# Side-chain variation in a nanobody against a bacterial lipoate–protein ligase

The target was a bacterial lipoate–protein ligase.

Target sequence: MHGEYKVPGGKLVVVDLDVQNGKLANVRLSGDFFLEPPDALDLINQALEGLPADADEARLARAVQDGLPAEAELFGFTPQAVAVTIRRALA

Starting nanobody, numbered sequentially: EVQLVESGGGLVQPGGSLTLSCAASGFTISTYVMAWYRQAPGKKRELVAGIFTDGDTFYMKSVKGRFTISRDNAKNSVYLQMNSLRAEDTAVYYCAAKKLGTNKAYWGQGTLVTVSS

Predicted starting complex, target first:
Amino acid sequence: MHGEYKVPGGKLVVVDLDVQNGKLANVRLSGDFFLEPPDALDLINQALEGLPADADEARLARAVQDGLPAEAELFGFTPQAVAVTIRRALA
Amino acid sequence: EVQLVESGGGLVQPGGSLTLSCAASGFTISTYVMAWYRQAPGKKRELVAGIFTDGDTFYMKSVKGRFTISRDNAKNSVYLQMNSLRAEDTAVYYCAAKKLGTNKAYWGQGTLVTVSS
């Protein structure tokens, strides 16, 4: 499944994922944004793995935020933007 | 062969200015987020500044207002203007090109900046 979201005033967010047993699987975030440290991308993907496929944007955004280290910096996107992109992939 | 080559490093006094250049070959920077990192002795490499493909910029708090990143896609080059230099800016400065969706980045070999009296 594939979703895309161009953040207003920001960058393109892209997600590819599967749904297995009603849960998110093989989550792969990409796009034309930047984050520091680089390993934070893997942490976002891991935080979304196994969440219910019917999770709303608020739950998805909170999971992304909670999976990030406190010092992580996101440029061009937000945890909410990731949630929007995932809901678009599942629509 | 993909290369990023930094230049313009050197010895400068506190309060001084220096311009770093990064020339890319083997690929076109126009589709990459370009960034400068630095590594001081005994410290981890840290992000300094970055510039998106559309020219939007971002900076770490410690350099905001003092450093300016720019890109010239026609010359396939990225620059870092460093003003009001401090001793804590002493480091090897690396140019990086990053493509999203991977942990991969192209790195230069670095140019040394020393800020000392």

All structures were computed rather than measured, so every effect on binding is a prediction.

## 1. F58Y

The edit F58Y, in CDR2, was predicted to destabilize the complex severely relative to the starting design, which served as the first reference. Binder Phe58 had rested against target Phe34 and Phe75. With tyrosine, the nanobody could not be placed reliably, so no contacts explained the loss, although a hydroxyl may be poorly suited to such a nonpolar site.

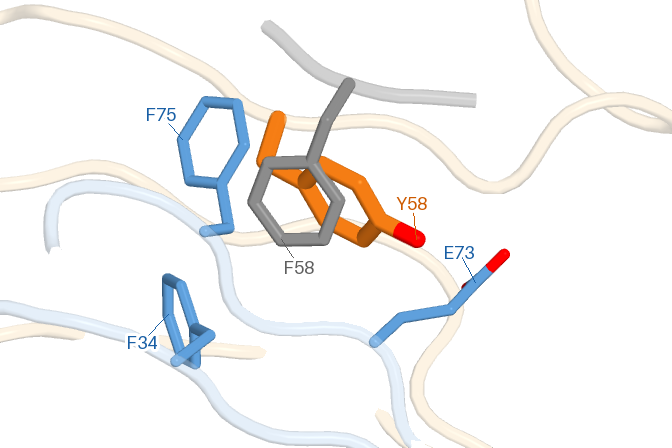
F58Y beside target Phe34 and Phe75, with the old side chain in gray, the new one in orange and target residues in blue. In every panel, a dashed line is a polar contact in that particular model; only those that persist from model to model count as bonds in the text.

## 2. G101R

A large stabilization was predicted for G101R, in CDR3, and this variant became the reference. Glycine had only grazed target Ser30, whereas arginine lay against target Gly31 and formed a salt bridge with Asp32 in the adjoining loop. The gain probably came from placing a long, positively charged side chain within reach of an acidic group.

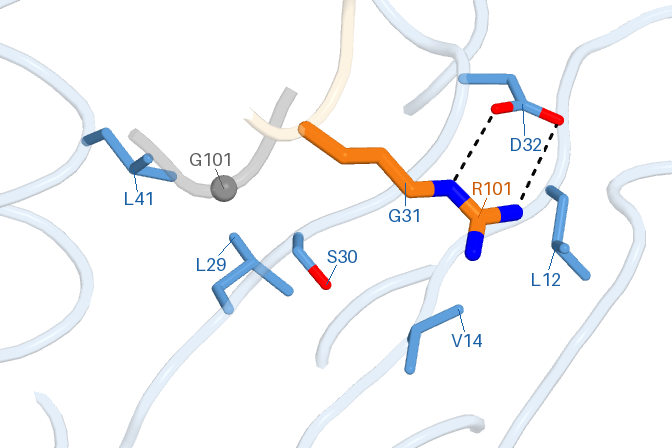
G101R with target Ser30, Gly31 and Asp32.

## 3. R101Q

Replacing the new arginine with glutamine, R101Q, was predicted to destabilize the complex. Glutamine touched target Ser30 and Gly31 and hydrogen-bonded to the Gly31 backbone, but the salt bridge to target Asp32 was gone. A neutral hydrogen bond apparently could not replace the charge pair, and arginine was retained.

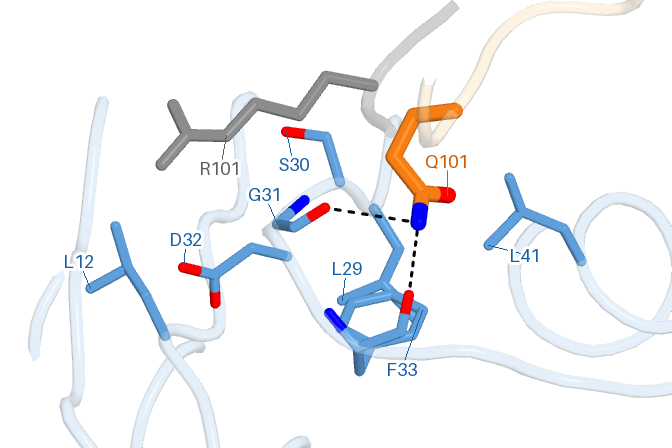
R101Q near target Ser30, Gly31 and Asp32.

## 4. F58W

The CDR2 edit F58W was rejected, with a large predicted destabilization. Phenylalanine had contacted target Phe34 and Phe75, while the tryptophan variant yielded no trustworthy binding arrangement. The larger ring may not have fitted, but no new contacts were available to test that inference.

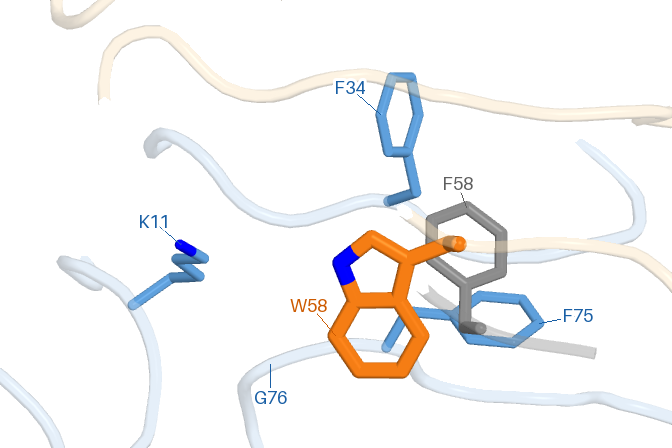
F58W with target Lys11, Phe34 and Phe75.

## 5. F52Y

Predicted stability was essentially unchanged by F52Y, also in CDR2, and the reference kept Phe52. Tyrosine preserved the contacts with target Lys11 and Phe34, gave up those with Phe33 and Phe75, and hydrogen-bonded to the target Asp32 backbone. Elsewhere, the backbone of binder Lys61 gained a hydrogen bond to target Glu73, while binder Tyr37 parted from target Glu36 and binder Asp54 lost its salt bridge to target Lys11. These changes seemed to cancel.

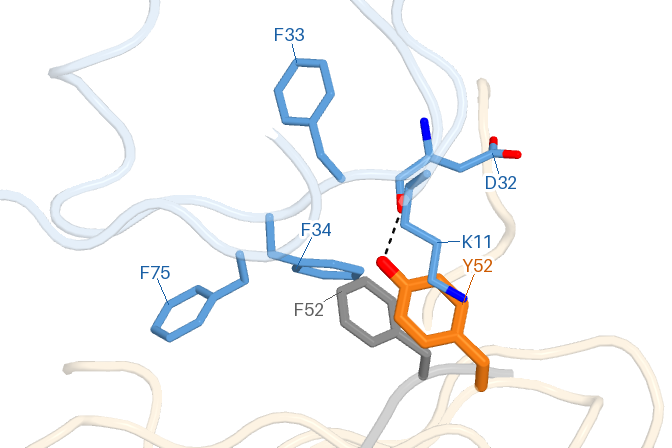
F52Y among target Lys11, Asp32, Phe33, Phe34 and Phe75.

## 6. D56T

The D56T edit in CDR2 was predicted to be neutral and was not adopted. Aspartate had formed a salt bridge with target Lys11, which threonine scarcely reached. That bridge therefore appeared dispensable, perhaps because binder Asp54 paired with the same lysine.

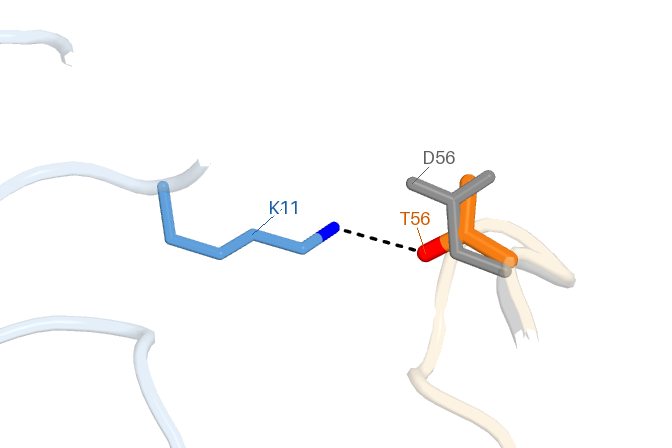
D56T beside target Lys11.

## 7. A105M

In CDR3, A105M was predicted to stabilize the complex, and it joined G101R in the reference. Alanine had made no persistent contact, but methionine reached target Phe34 and Pro38. Binder Tyr37 also met target Phe34, and binder Asn103 met the helical target residue Leu41. The flexible, nonpolar side chain plausibly extended the hydrophobic contact around the target's aromatic ring.

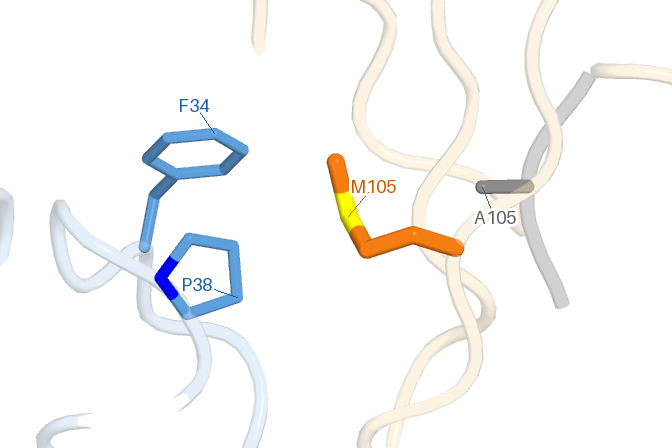
A105M with target Phe34 and Pro38.

## 8. R101H

The variant carrying R101H was predicted to be less stable in complex than the updated reference and was set aside. Histidine kept the contact and backbone hydrogen bond with target Gly31, but lost arginine's contact with target Leu12 and its salt bridge to Asp32. Binder Lys98 also lost its hydrogen bond to the target Phe33 backbone. Shorter and mostly uncharged, histidine probably lacked both the reach and the charge for this CDR3 site.

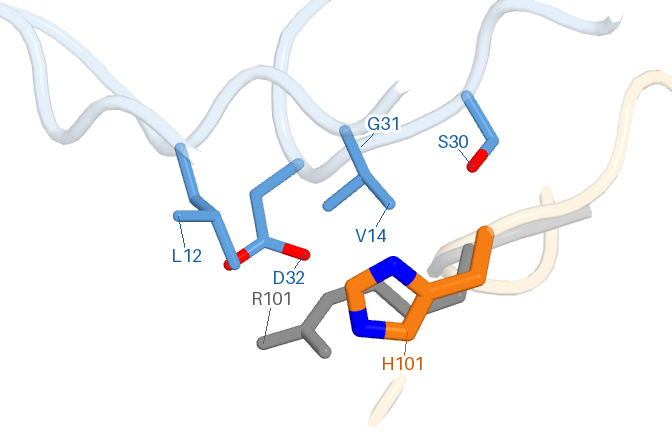
R101H near target Leu12, Gly31 and Asp32.

## 9. R101N

Destabilization was also predicted for R101N, so Arg101 remained. Asparagine only brushed target Ser30 and Gly31, reproducing neither the salt bridge nor the backbone pairing of arginine. The bond from binder Lys98 to the target Phe33 backbone again disappeared. Together with glutamine and histidine, this suggested that polarity alone was insufficient here.

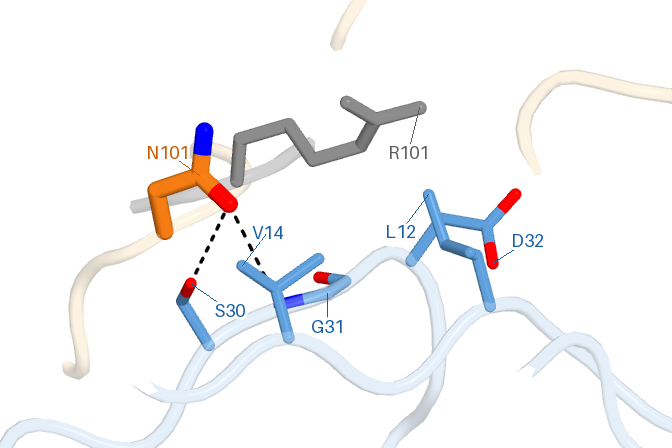
R101N with target Leu12, Ser30, Gly31 and Asp32.

## 10. K98W

The CDR3 edit K98W was predicted to destabilize the complex and was not kept. Lysine had touched target Phe34 while hydrogen-bonding to the backbone of target Gly31 and Phe33. Tryptophan contacted target Phe34, Leu35 and Pro38 without those bonds, and binder Ala35 and Tyr37 lost contact with Phe34. Added nonpolar surface apparently did not compensate for an amine well suited to backbone carbonyls.

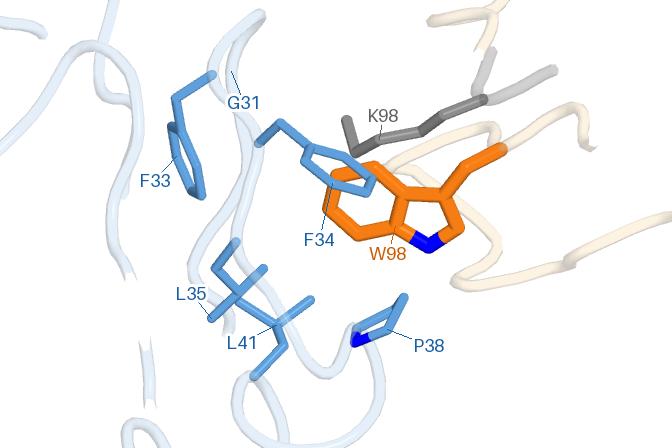
K98W among target Gly31, Phe33, Phe34, Leu35 and Pro38.

## 11. F58Y

Made in the reference carrying G101R and A105M, F58Y was predicted to destabilize the complex strongly and was discarded. Tyrosine still touched target Phe75 but no longer Phe34. Binder Ala35 also separated from target Phe34, and binder Arg101 lost its packing against target Gly31. The hydroxyl seemed to disturb the aromatic cluster in a way that the improved CDR3 could not offset.

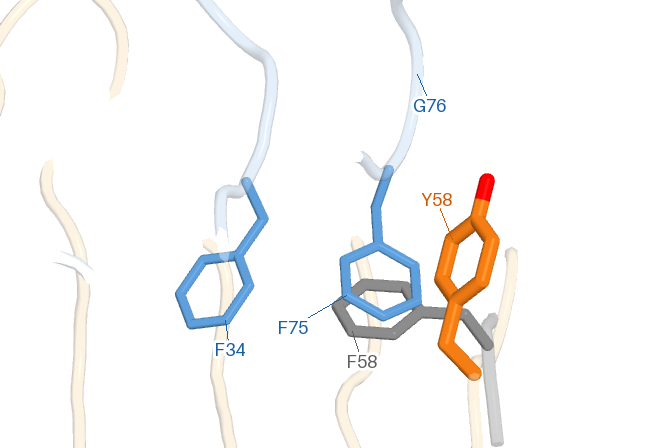
F58Y beside target Phe34, Phe75 and Gly76.

## 12. F52W

With F52W the prediction was destabilization, leaving the reference unchanged. Tryptophan contacted target Lys11, Phe75 and Gly76 and hydrogen-bonded to the Asp32 backbone, but lost target Phe33 and Phe34. Binder Arg101 also switched its salt bridge from target Asp32 to Glu4. Because the tolerated tyrosine had kept its contact with Phe34, losing that ring was a plausible cause, although the CDR3 rearrangement could have contributed.

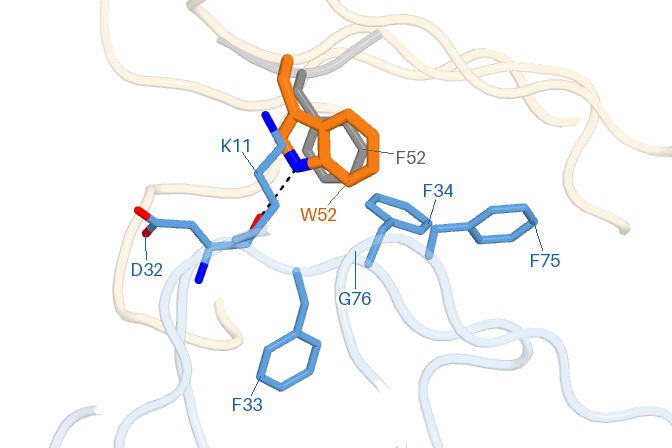
F52W with target Lys11, Asp32, Phe34, Phe75 and Gly76.

## 13. V33N

The CDR1 edit V33N was predicted to stabilize the complex and was carried forward. Asparagine maintained valine's contact with target Phe34 and added a hydrogen bond to the target Asp32 backbone. Target Glu36 exchanged binder Tyr37 for binder Met60 and the Leu47 backbone, while binder Arg101 gained a salt bridge with target Glu4. A compact amide probably suited this boundary between aromatic surface and exposed backbone, though the wider shifts may also have helped.

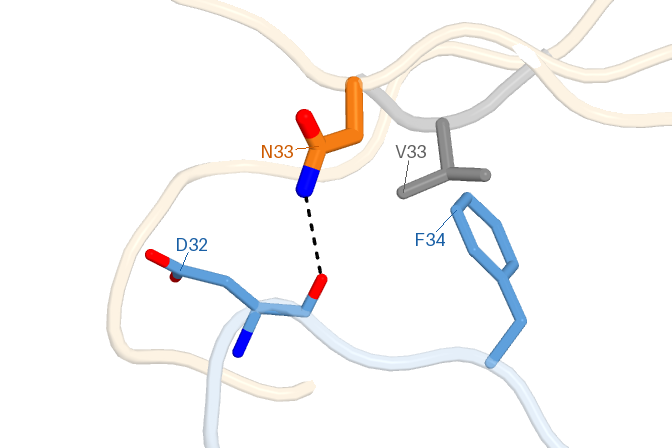
V33N beside target Asp32 and Phe34.

## 14. L100F

Against this new reference, L100F in CDR3 was predicted to be destabilizing, and leucine stayed. Phenylalanine retained leucine's contact with target Asp32 and also reached target Leu12, but binder Asn33 lost its hydrogen bond to the Asp32 backbone. The rigid ring may have gained its contact at the expense of a more useful polar one.

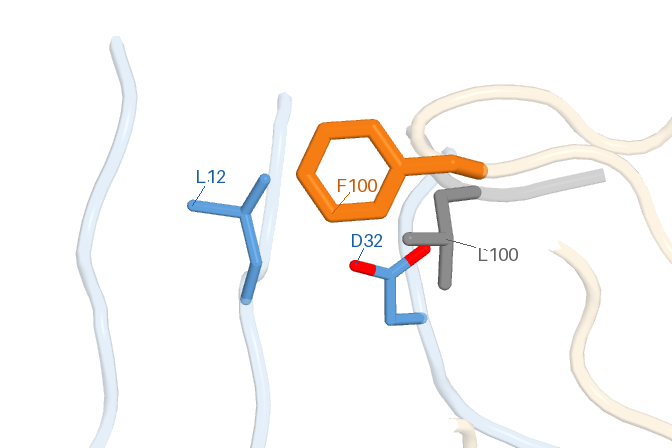
L100F with target Leu12 and Asp32.

## 15. A35W

A severe predicted destabilization ruled out A35W, in CDR1. Both alanine and tryptophan touched target Phe34, but in the variant binder Asn33 no longer did. Binder Leu47 and Met60 also lost interactions with target Glu36, which bonded to binder Tyr37 again. The bulky indole probably forced a rearrangement at a site better fitted to a methyl group.

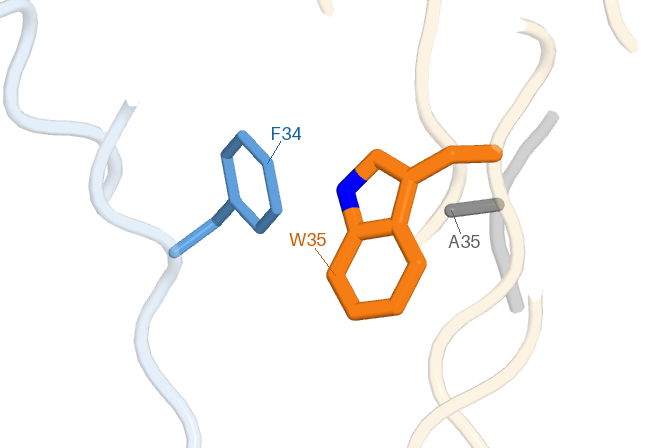
A35W beside target Phe34.

## 16. D56E

No appreciable change in stability was predicted for D56E, and the reference kept Asp56. The longer glutamate formed the same salt bridge with target Lys11. Since removing the charge had also been neutral, this CDR2 position appeared to contribute little.

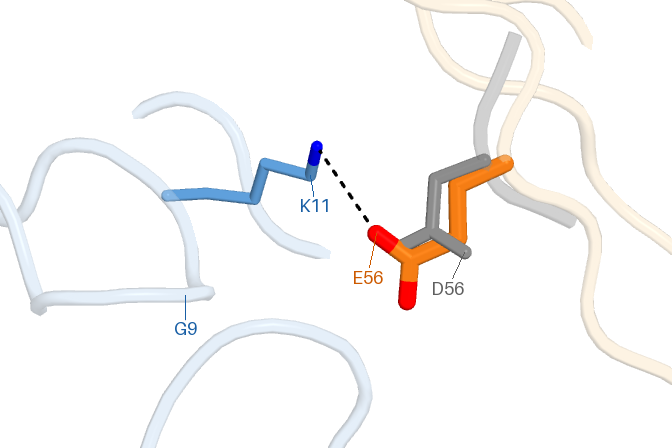
D56E near target Gly9 and Lys11.

## 17. F58W

Introduced alongside V33N, G101R and A105M, F58W was predicted to destabilize the complex greatly and was rejected. Tryptophan kept target Phe75 but lost Phe34, as tyrosine had. Binder Phe52 also lost contact with target Phe75, and binder Met60 with target Glu36 and Glu73. New contacts elsewhere, including binder Leu47 with target Phe34, apparently could not make up for the fit of phenylalanine.

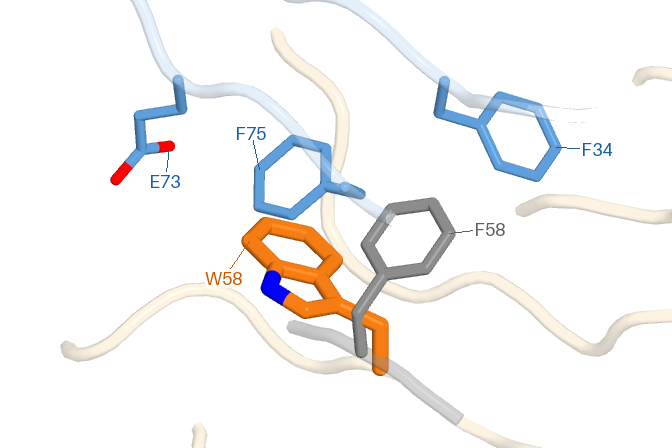
F58W with target Phe34, Glu73 and Phe75.

## The final design and what the predictions favored

The best design was variant 13, which combined V33N, G101R and A105M and was predicted to form a far more stable complex than the starting nanobody.

Final sequence: EVQLVESGGGLVQPGGSLTLSCAASGFTISTYNMAWYRQAPGKKRELVAGIFTDGDTFYMKSVKGRFTISRDNAKNSVYLQMNSLRAEDTAVYYCAAKKLRTNKMYWGQGTLVTVSS

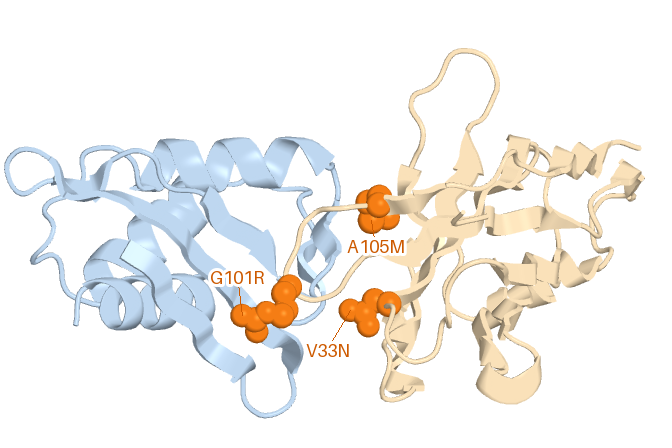
The final complex, with the target in pale blue, the binder in pale orange and the side chains that differ from the start as orange spheres.

The predictions favored a binder that fitted closely around target Phe34 and Phe75. Binder position 58 called for phenylalanine, since both tyrosine and tryptophan carried large penalties. Position 52 accepted phenylalanine or tyrosine, and the small alanine at 35 was much preferred to tryptophan. Methionine was favored over alanine at 105, although its contacts were not evident in the final model, leaving its role less certain.

Along the target segment from Gly31 to Phe33, the predictions favored hydrogen bonds to the backbone, supplied by binder Asn33 and Lys98, with leucine preferred to phenylalanine at 100. Position 101 was best served by the length and positive charge of arginine, which paired with target Asp32 in earlier references and with Glu4 in the final model. Position 56, facing target Lys11, tolerated aspartate, glutamate or threonine.

The edits to avoid, on these predictions, were shorter neutral residues at binder position 101, a hydroxyl at 58, phenylalanine at 100, and tryptophan at 35, 52, 58 or 98, where added bulk consistently reduced the computed stability.